The target was bacterial NAD(P)H-dependent oxidoreductase subunit E.

Target sequence: MVTFYTMFLEKPIGRYHLQVCSNLSCTLAGANDILNYLIDKLKIKPGETTADGRFTLTTVECLGACEHAPCMMVNYDYYGQLTPAKIDEILDGLE

Starting nanobody (VHH), numbered sequentially along the chain: QVQLQESGGGLVQPGGSLRLSCAASGTDSHLKHMGWYRQAPGKERELVASINSYGRTRYAESVEGRFTISRDNVKNTLYLQMNSLKPEDTAMYYCRDIAFDSWGQGTQVTVSS

The predicted pose of the binder on its target:
């Protein structure tokens, strides 16, 4: 049996799916600050895709590595200990 | 959990070349988003080059056209080819796994006539 969150989205996802961890441990480590930085930088809310079709932003309850919080996935690539500067390095390298 | 070890530094004359290597131990595939940084005495550590999981490279303006970052995922090794070296390239060079902020111990590059 395969469970697949993206199979249930009603609209196409962008080229890069950003999944920010939002569970309690990640929230205490600053995940909300990271999420707000992404919302402001990308000009979209969670669940939305940027107008150019590149980025879809979502939150997830667990990425399985909360000791590296705040963290997110970019498609299948895991990034921990996020800061605004690291987010810029990550996103500026994505076309 | 991942240890990074740089090698290949040394003393070289201006105009010369060096190739730095960064071996990852711990036998995992964390060489997805990697970078080379350098720190000269009295200066802050700066990005020299990075390569992401899609293979896109980025370079500091001061090294673009002279340095080439590359990665061999079979050997779990990151490389920095440094050509046309200048005295201002003298620094301690560090390998970094950007995803998890893991750093190597550094290798010294000295460019002197």
């Amino acid at each position: 049996m395969v469970t697949f969150y993206t199979m249930f989205l009603e609209k196409p996802i962008g080229r890069y799916h950003l999944q920010v961890c939002s569970n309690l441990s990640c929230t205490l480590a600053g995940a909300n600050d990271i999420l707000n930085y992404l919302i402001d930088k990308l000009k979209i809310k969670p669940g939305e895709t940027t107008a150019d079709g590149r980025f879809t932003l979502t939150t997830v309850e667990c990425l399985g590595a909360c000791e590296h919080a705040p963290c997110m996935m970019v498609n299948y690539d895991y990034y921990g200990q996020l800061t605004p500067a690291k987010i810029d390095e990550i996103l500026d390298g994505l076309e | 959990q991942v240890q990074l070890q740089e090698s290949g530094g040394g003393l070289v004359q201006p105009g010369g070349s060096l190739r730095l290597s960064c071996a990852a131990s711990g036998t995992d595939s964390h060489l997805k988003h990697m970078g080379w940084y350098r720190q000269a005495p009295g200066k802050e550590r700066e990005l020299v080059a990075s390569i992401n999981s899609y293979g896109r490279t980025r370079y500091a303006e001061s090294v673009e056209g002279r340095f080439t970052i590359s990665r061999d995922n079979v050997k779990n090794t990151l490389y920095l080819q440094m050509n046309s070296l200048k005295p201002e390239d003298t620094a301690m060079y560090y390998c970094r796994d950007i995803a998890f902020d893991s750093w190597g111990q550094g290798t010294q590059v000295t460019v002197s006539s």

All structures and binding effects below are model predictions, and experiments might show something different.

The first variant combined H33P in CDR1 with R56Q in CDR2 and was predicted to impair binding. Proline still touched target Y79 but gave up histidine's hydrogen bonds to Y79 and E89 and its contact with I90. Glutamine replaced a salt bridge to target E95 with hydrogen bonds to Y16 and the E95 backbone. Elsewhere, the binder's K32 lost its salt bridge to target D77, and target E89 changed partners. Neither edit could be blamed alone.

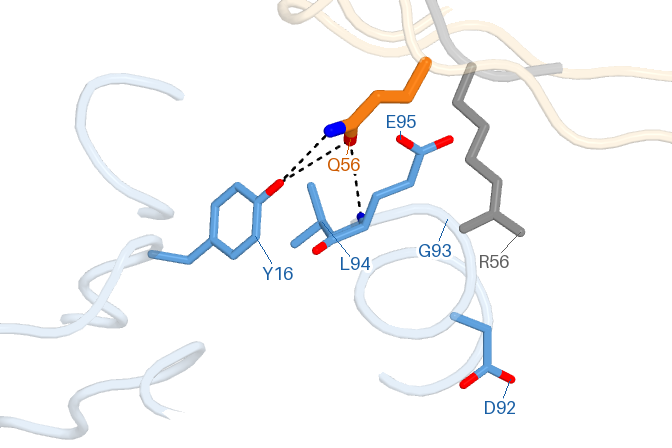
R56Q is shown with the old side chain in gray, the new one in orange, and target Y16, G93, L94 and E95 in blue. Only one of the repeated predictions is pictured each time, with dashes for its possible hydrogen bonds; a bond that most other predictions lack is treated as absent in the text.

A99Q, in CDR3, left predicted binding about level with the parent, which was retained. Glutamine kept alanine's contact with target Y79 and its backbone hydrogen bond to G80, and added a hydrogen bond to the Y78 backbone. The binder's H33 and S50 lost their hydrogen bonds to target E89, which may have offset that gain.

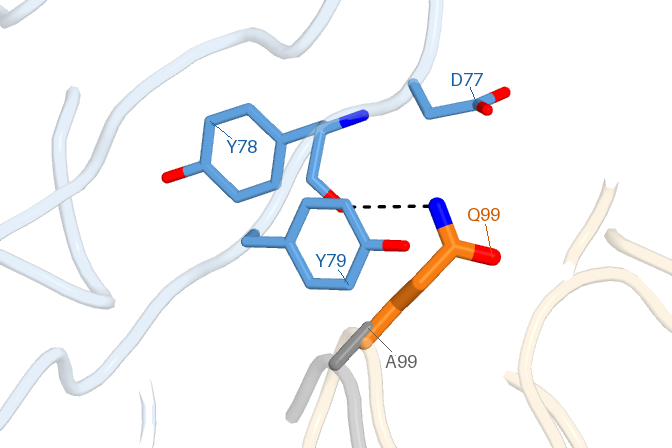
A99Q is shown with target D77, Y78 and Y79.

A99V came out behind in the prediction. Valine made the same contacts with target Y79 and G80 as alanine, so its branched side chain added no new partner. Meanwhile, the binder's H33 and R58 both disengaged from target E89.

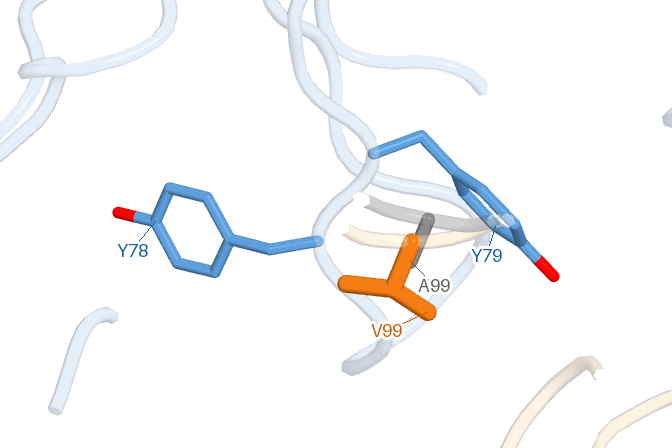
A99V is shown beside target Y78 and Y79.

With R56K, predicted binding was essentially unchanged, and the parent was kept. Lysine lay against target G93 and E95 and preserved the E95 salt bridge, suggesting that nothing specific to arginine was needed here.

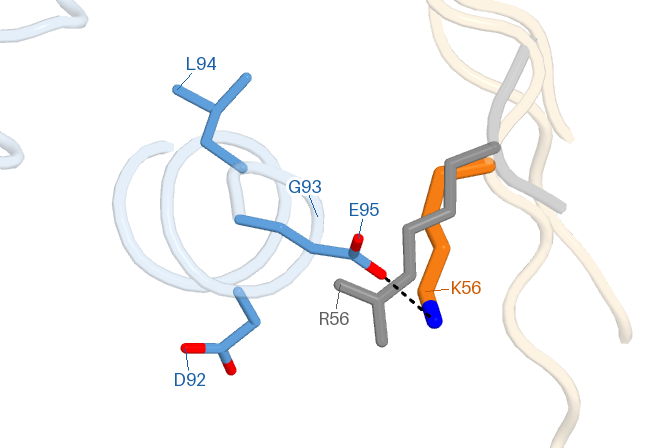
R56K is shown with target D92, G93, L94 and E95.

The CDR3 edit D101Q was predicted to diminish binding. Glutamine rested against target Q81 and K86 but, being neutral, could not keep aspartate's salt bridge to K86. The binder's H33 and S50 also lost hold of target E89. The missing charge was a likely cause, particularly as the binder's positively charged R96 had sat close to that lysine in the parent.

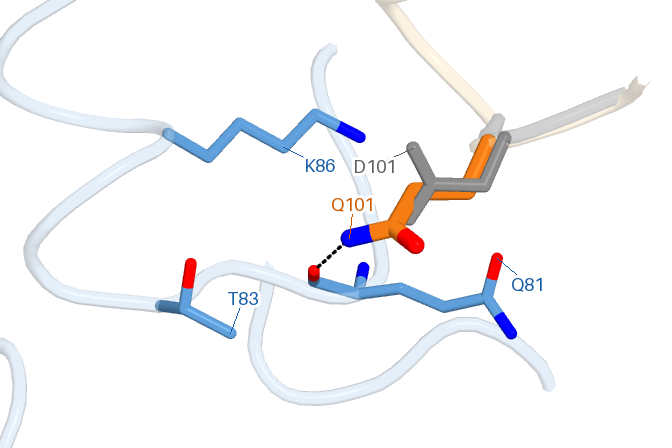
D101Q is shown near target Q81, T83 and K86.

H33M came out far behind in the prediction. The model could not place this variant reliably, so its contacts were unknown. In the parent, histidine had hydrogen bonded to target Y79 and E89 and touched I90, and a flexible, nonpolar methionine was presumably a poor substitute for that polar ring.

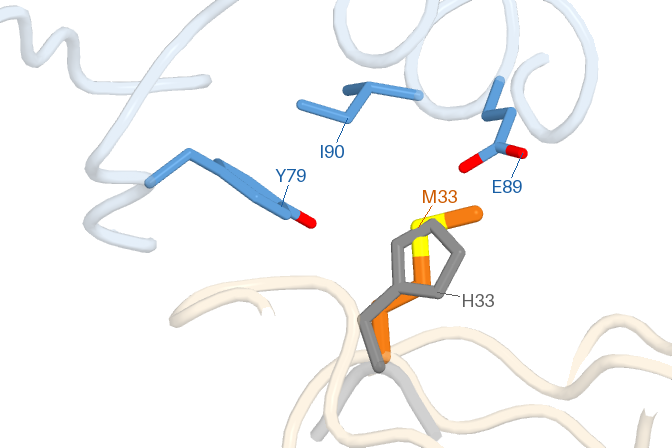
H33M is shown with target Y79, E89 and I90.

Pairing S50Y in CDR2 with D101S was predicted to impair binding. Tyrosine exchanged serine's hydrogen bond to target E89 for bonds to D92 and the G93 backbone, while S101 offered target K86 only a hydrogen bond in place of a salt bridge. Target E89 also lost the binder's H33 and R58, though it gained framework Y37. The lost charge echoed D101Q, but the effect of S50Y was not isolated.

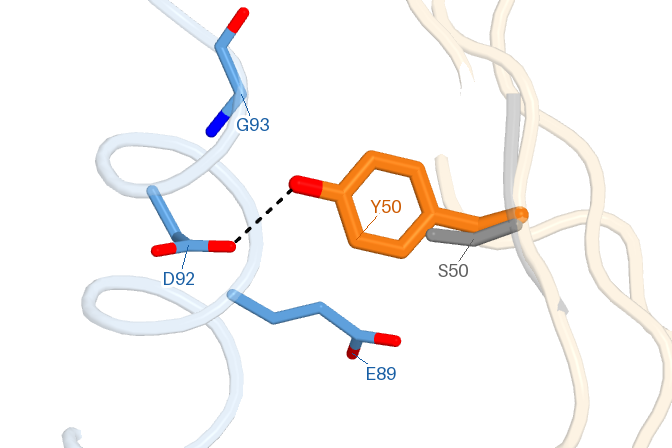
S50Y is shown with target E89, D92 and G93.

N52P in CDR2 together with A99L was predicted to diminish binding sharply, and no trustworthy complex was obtained. Proline could not donate the hydrogen bond that N52 had made to the target's G93 backbone, and leucine may have been awkward beside target Y79. Either or both could have been responsible.

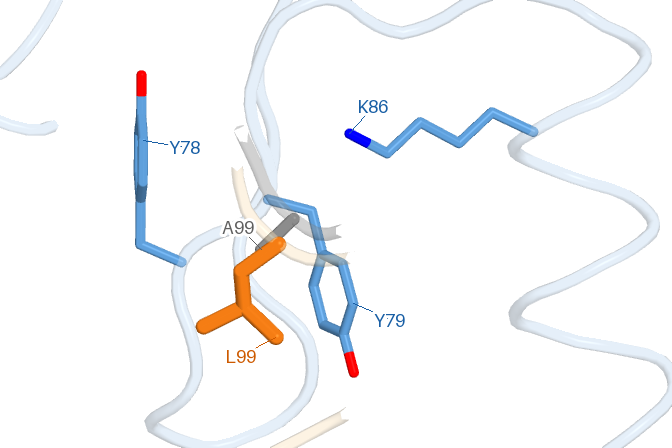
A99L is shown with target Y78, Y79 and K86.

D101E was predicted to improve binding, and this variant became the parent. Glutamate kept the salt bridge to target K86 and, being one carbon longer, also reached Q81. The binder's R96 gained a salt bridge to target E89, while H33 lost contact with E89 and I90. Extra reach with the charge preserved plausibly explained the gain, and the hydrogen bond between H33 and target E89 appeared dispensable.

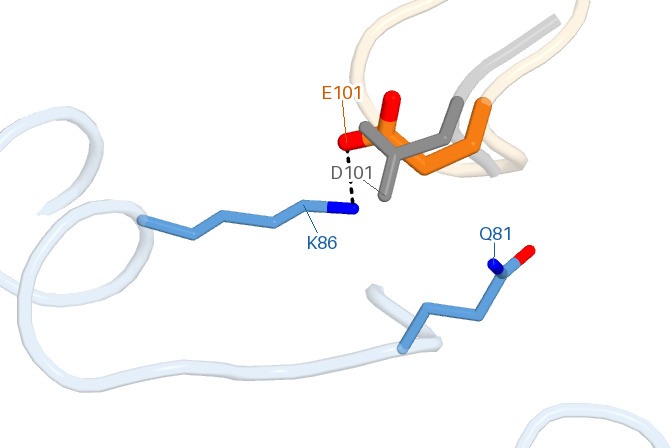
D101E is shown with target Q81 and K86.

Y54F, in CDR2, came out behind the new parent in the prediction. The ring still lay against target Y16 and L94, but the hydrogen bond to N75 disappeared. Because the edit removed only the hydroxyl, that bond was the probable source of tyrosine's advantage.

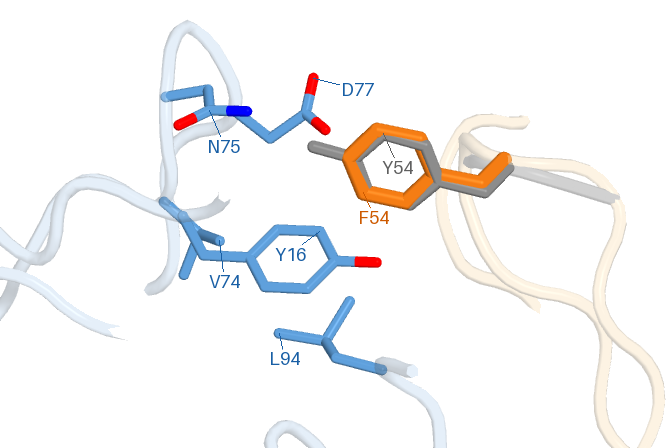
Y54F is shown with target Y16, N75 and L94.

A99Q, now made alongside E101, was predicted to boost binding and was carried forward. Glutamine again hydrogen bonded to the target's Y78 backbone and retained the Y79 and G80 contacts. This time it also nestled against Y78, and nothing was lost elsewhere. The same edit had been neutral in the starting design, so its value seemed to depend on the surrounding interface.

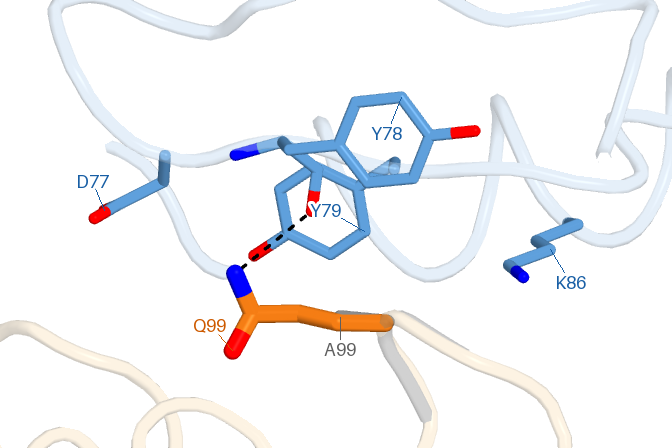
A99Q is shown with target D77, Y78, Y79 and K86.

N52R was predicted to impair binding. Arginine traded the hydrogen bond to the target's G93 backbone for bonds to the backbones of E89 and I90, and pressed against G93 and L94. The binder's nearby Y54 lost its contacts with target Y16, N75 and L94, suggesting that the long side chain had displaced a more valuable neighbor.

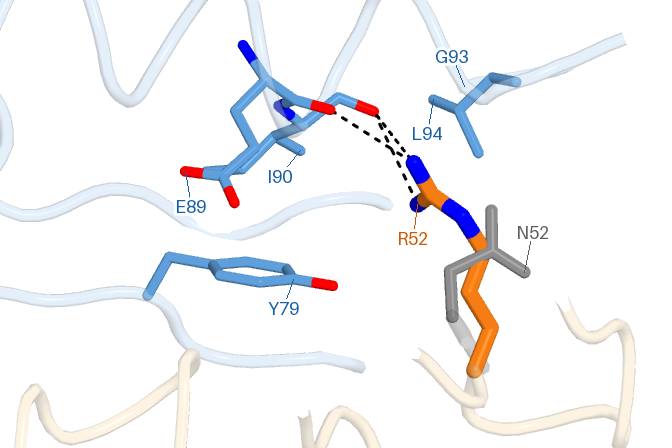
N52R is shown with target E89, I90, G93 and L94.

The combination of R56Q and E101T came out behind in the prediction. In this parent, R56 hydrogen bonded to the target's D92 backbone and leaned on G93 and E95; glutamine bonded to Y16 instead and kept the E95 contact. Threonine reduced the salt bridge with target K86 to a hydrogen bond and no longer reached Q81. That matched the earlier neutral residues at position 101, although R56Q may have contributed.

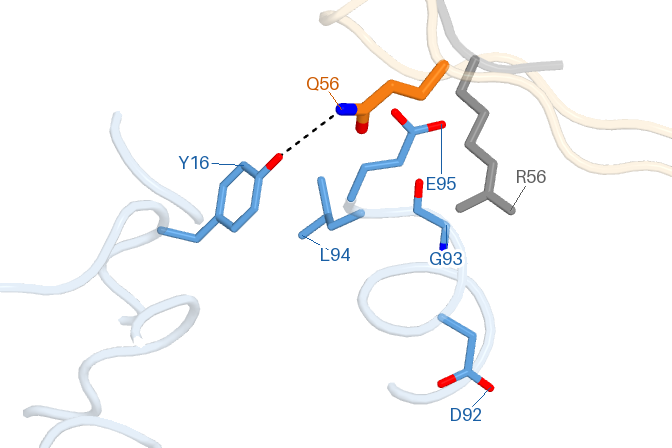
R56Q is shown with target Y16, D92, G93 and E95.

Y54L with E101W was predicted to impair binding severely, leaving the binder's placement too uncertain to assign contacts. Leucine lacked the ring and hydroxyl that had engaged target Y16, L94 and N75, and tryptophan put a bulky, neutral group where glutamate had paired with target K86. Their separate effects could not be resolved.

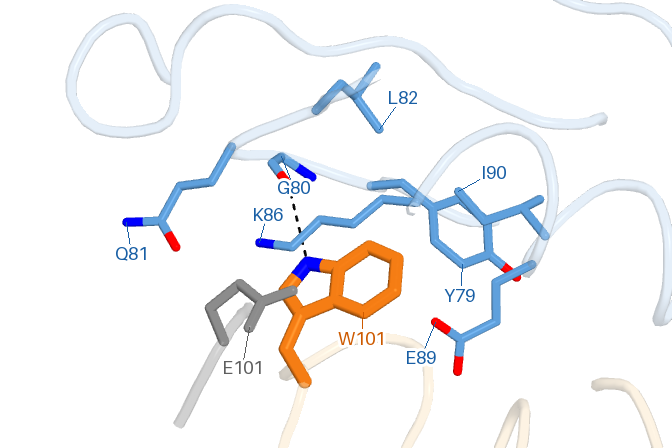
E101W is shown with target Y79, Q81, K86 and E89.

L31I in CDR1 plus R56M came out ahead in the prediction, and both edits entered the parent. Position 31 had no consistent contact with the target before or after. Methionine gave up the hydrogen bond to the target's D92 backbone and settled against L94 and E95, while the binder's H33 regained target I90 and its R58 touched G93. A nonpolar chain may have suited L94, but an indirect effect of I31 on its loop could not be excluded.

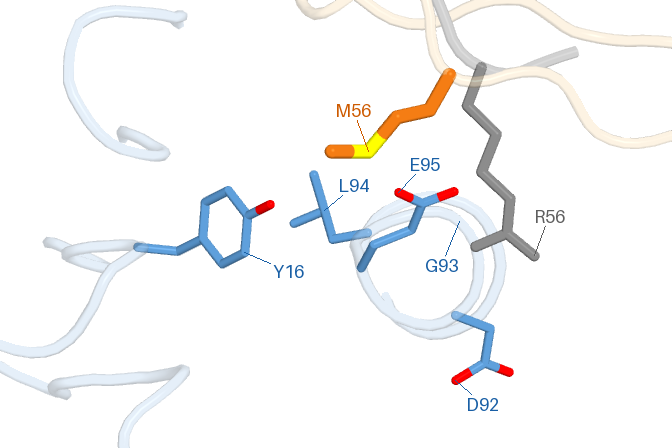
R56M is shown with target D92, G93, L94 and E95.

Q99F was predicted to diminish binding by a large margin. Phenylalanine lay against target D77 and Y79, but the hydrogen bonds to the backbones of Y78 and G80 were both gone. The large ring probably pushed CDR3 away from its backbone pairing with the target.

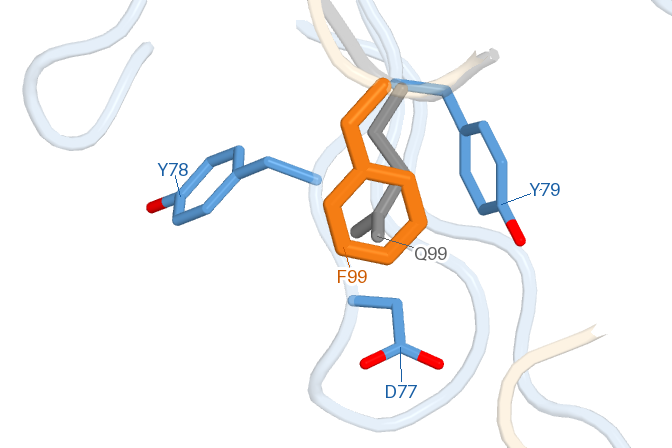
Q99F is shown with target D77, Y78 and Y79.

Q99T came out behind in the prediction. Threonine kept the backbone bond to target G80, its backbone gained one to K86, and the binder's F100 touched target H68. However, it lost the hydrogen bond to target Y78 and the contact with Y79, suggesting that a short, branched polar side chain could not stand in for glutamine.

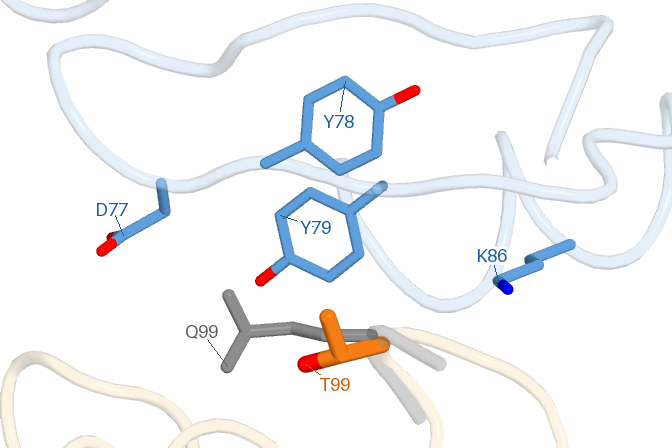
Q99T is shown with target Y78, Y79 and K86.

The CDR2 edit S53D was predicted to impair binding. Serine had hydrogen bonded to target D77, whereas aspartate placed a negative charge against that same carboxylate. Repulsion and the lost hydrogen bond were the likely causes.

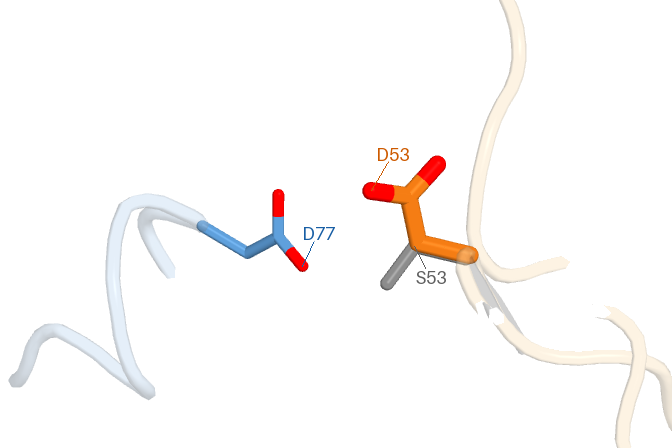
S53D is shown beside target D77.

E101R came out far behind in the prediction, with no dependable binding arrangement. Reversing the charge removed the partner of target K86 and would be expected to repel that lysine, consistent with the preference for an acid at this position.

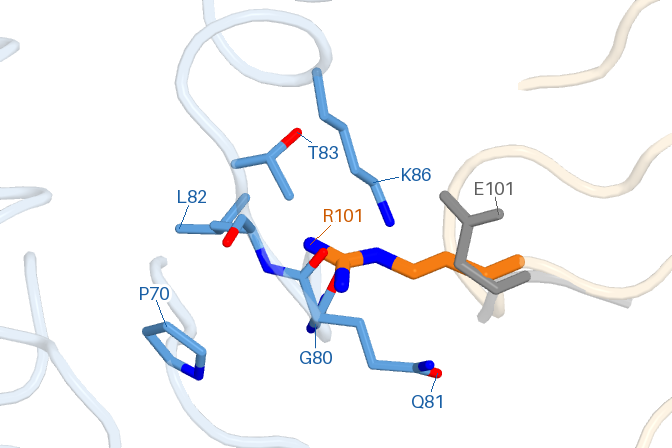
E101R is shown on the parent's pose, with target G80, Q81, T83 and K86.

The best design carried L31I, R56M, A99Q and D101E. It came out far ahead of the starting nanobody in the prediction, and its interface was modelled with confidence.

Final sequence: QVQLQESGGGLVQPGGSLRLSCAASGTDSHIKHMGWYRQAPGKERELVASINSYGMTRYAESVEGRFTISRDNVKNTLYLQMNSLKPEDTAMYYCRDIQFESWGQGTQVTVSS

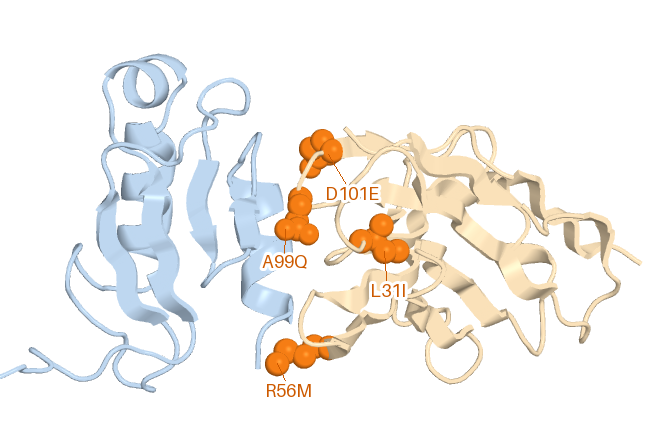
The whole final complex is shown with the target in pale blue, the binder in pale orange, and side chains that differ from the start as orange spheres.

Overall, the predictions favored a CDR3 that paired with the target's backbone and complemented its charge. Binder position 101 needed an acid facing target K86, preferably glutamate, which also reached Q81; every variant with a neutral or positive residue there fell behind. With E101 present, position 99 favored glutamine, which bonded to the target's Y78 backbone and lay against Y79 while preserving the backbone bond to G80. Branched and aromatic replacements at 99 were disfavored.

In CDR1 and CDR2, the predictions favored histidine at 33 against target Y79 and I90, and tyrosine at 54, with its ring against target Y16 and L94 and its hydroxyl bonded to N75. Small hydrogen bond donors suited positions 52 and 53, which faced target G93 and D77, respectively. Position 56 did not require a charge, and methionine beside target L94 did well, though only tested with L31I. The binder's K32 and R96 supplied salt bridges to target D77 and E89, with framework Y37 also bonding to E89. The features to avoid were like charges facing target D77 or K86, loss of the binder's H33 ring or Y54 hydroxyl, and large side chains that made new contacts at the expense of established ones.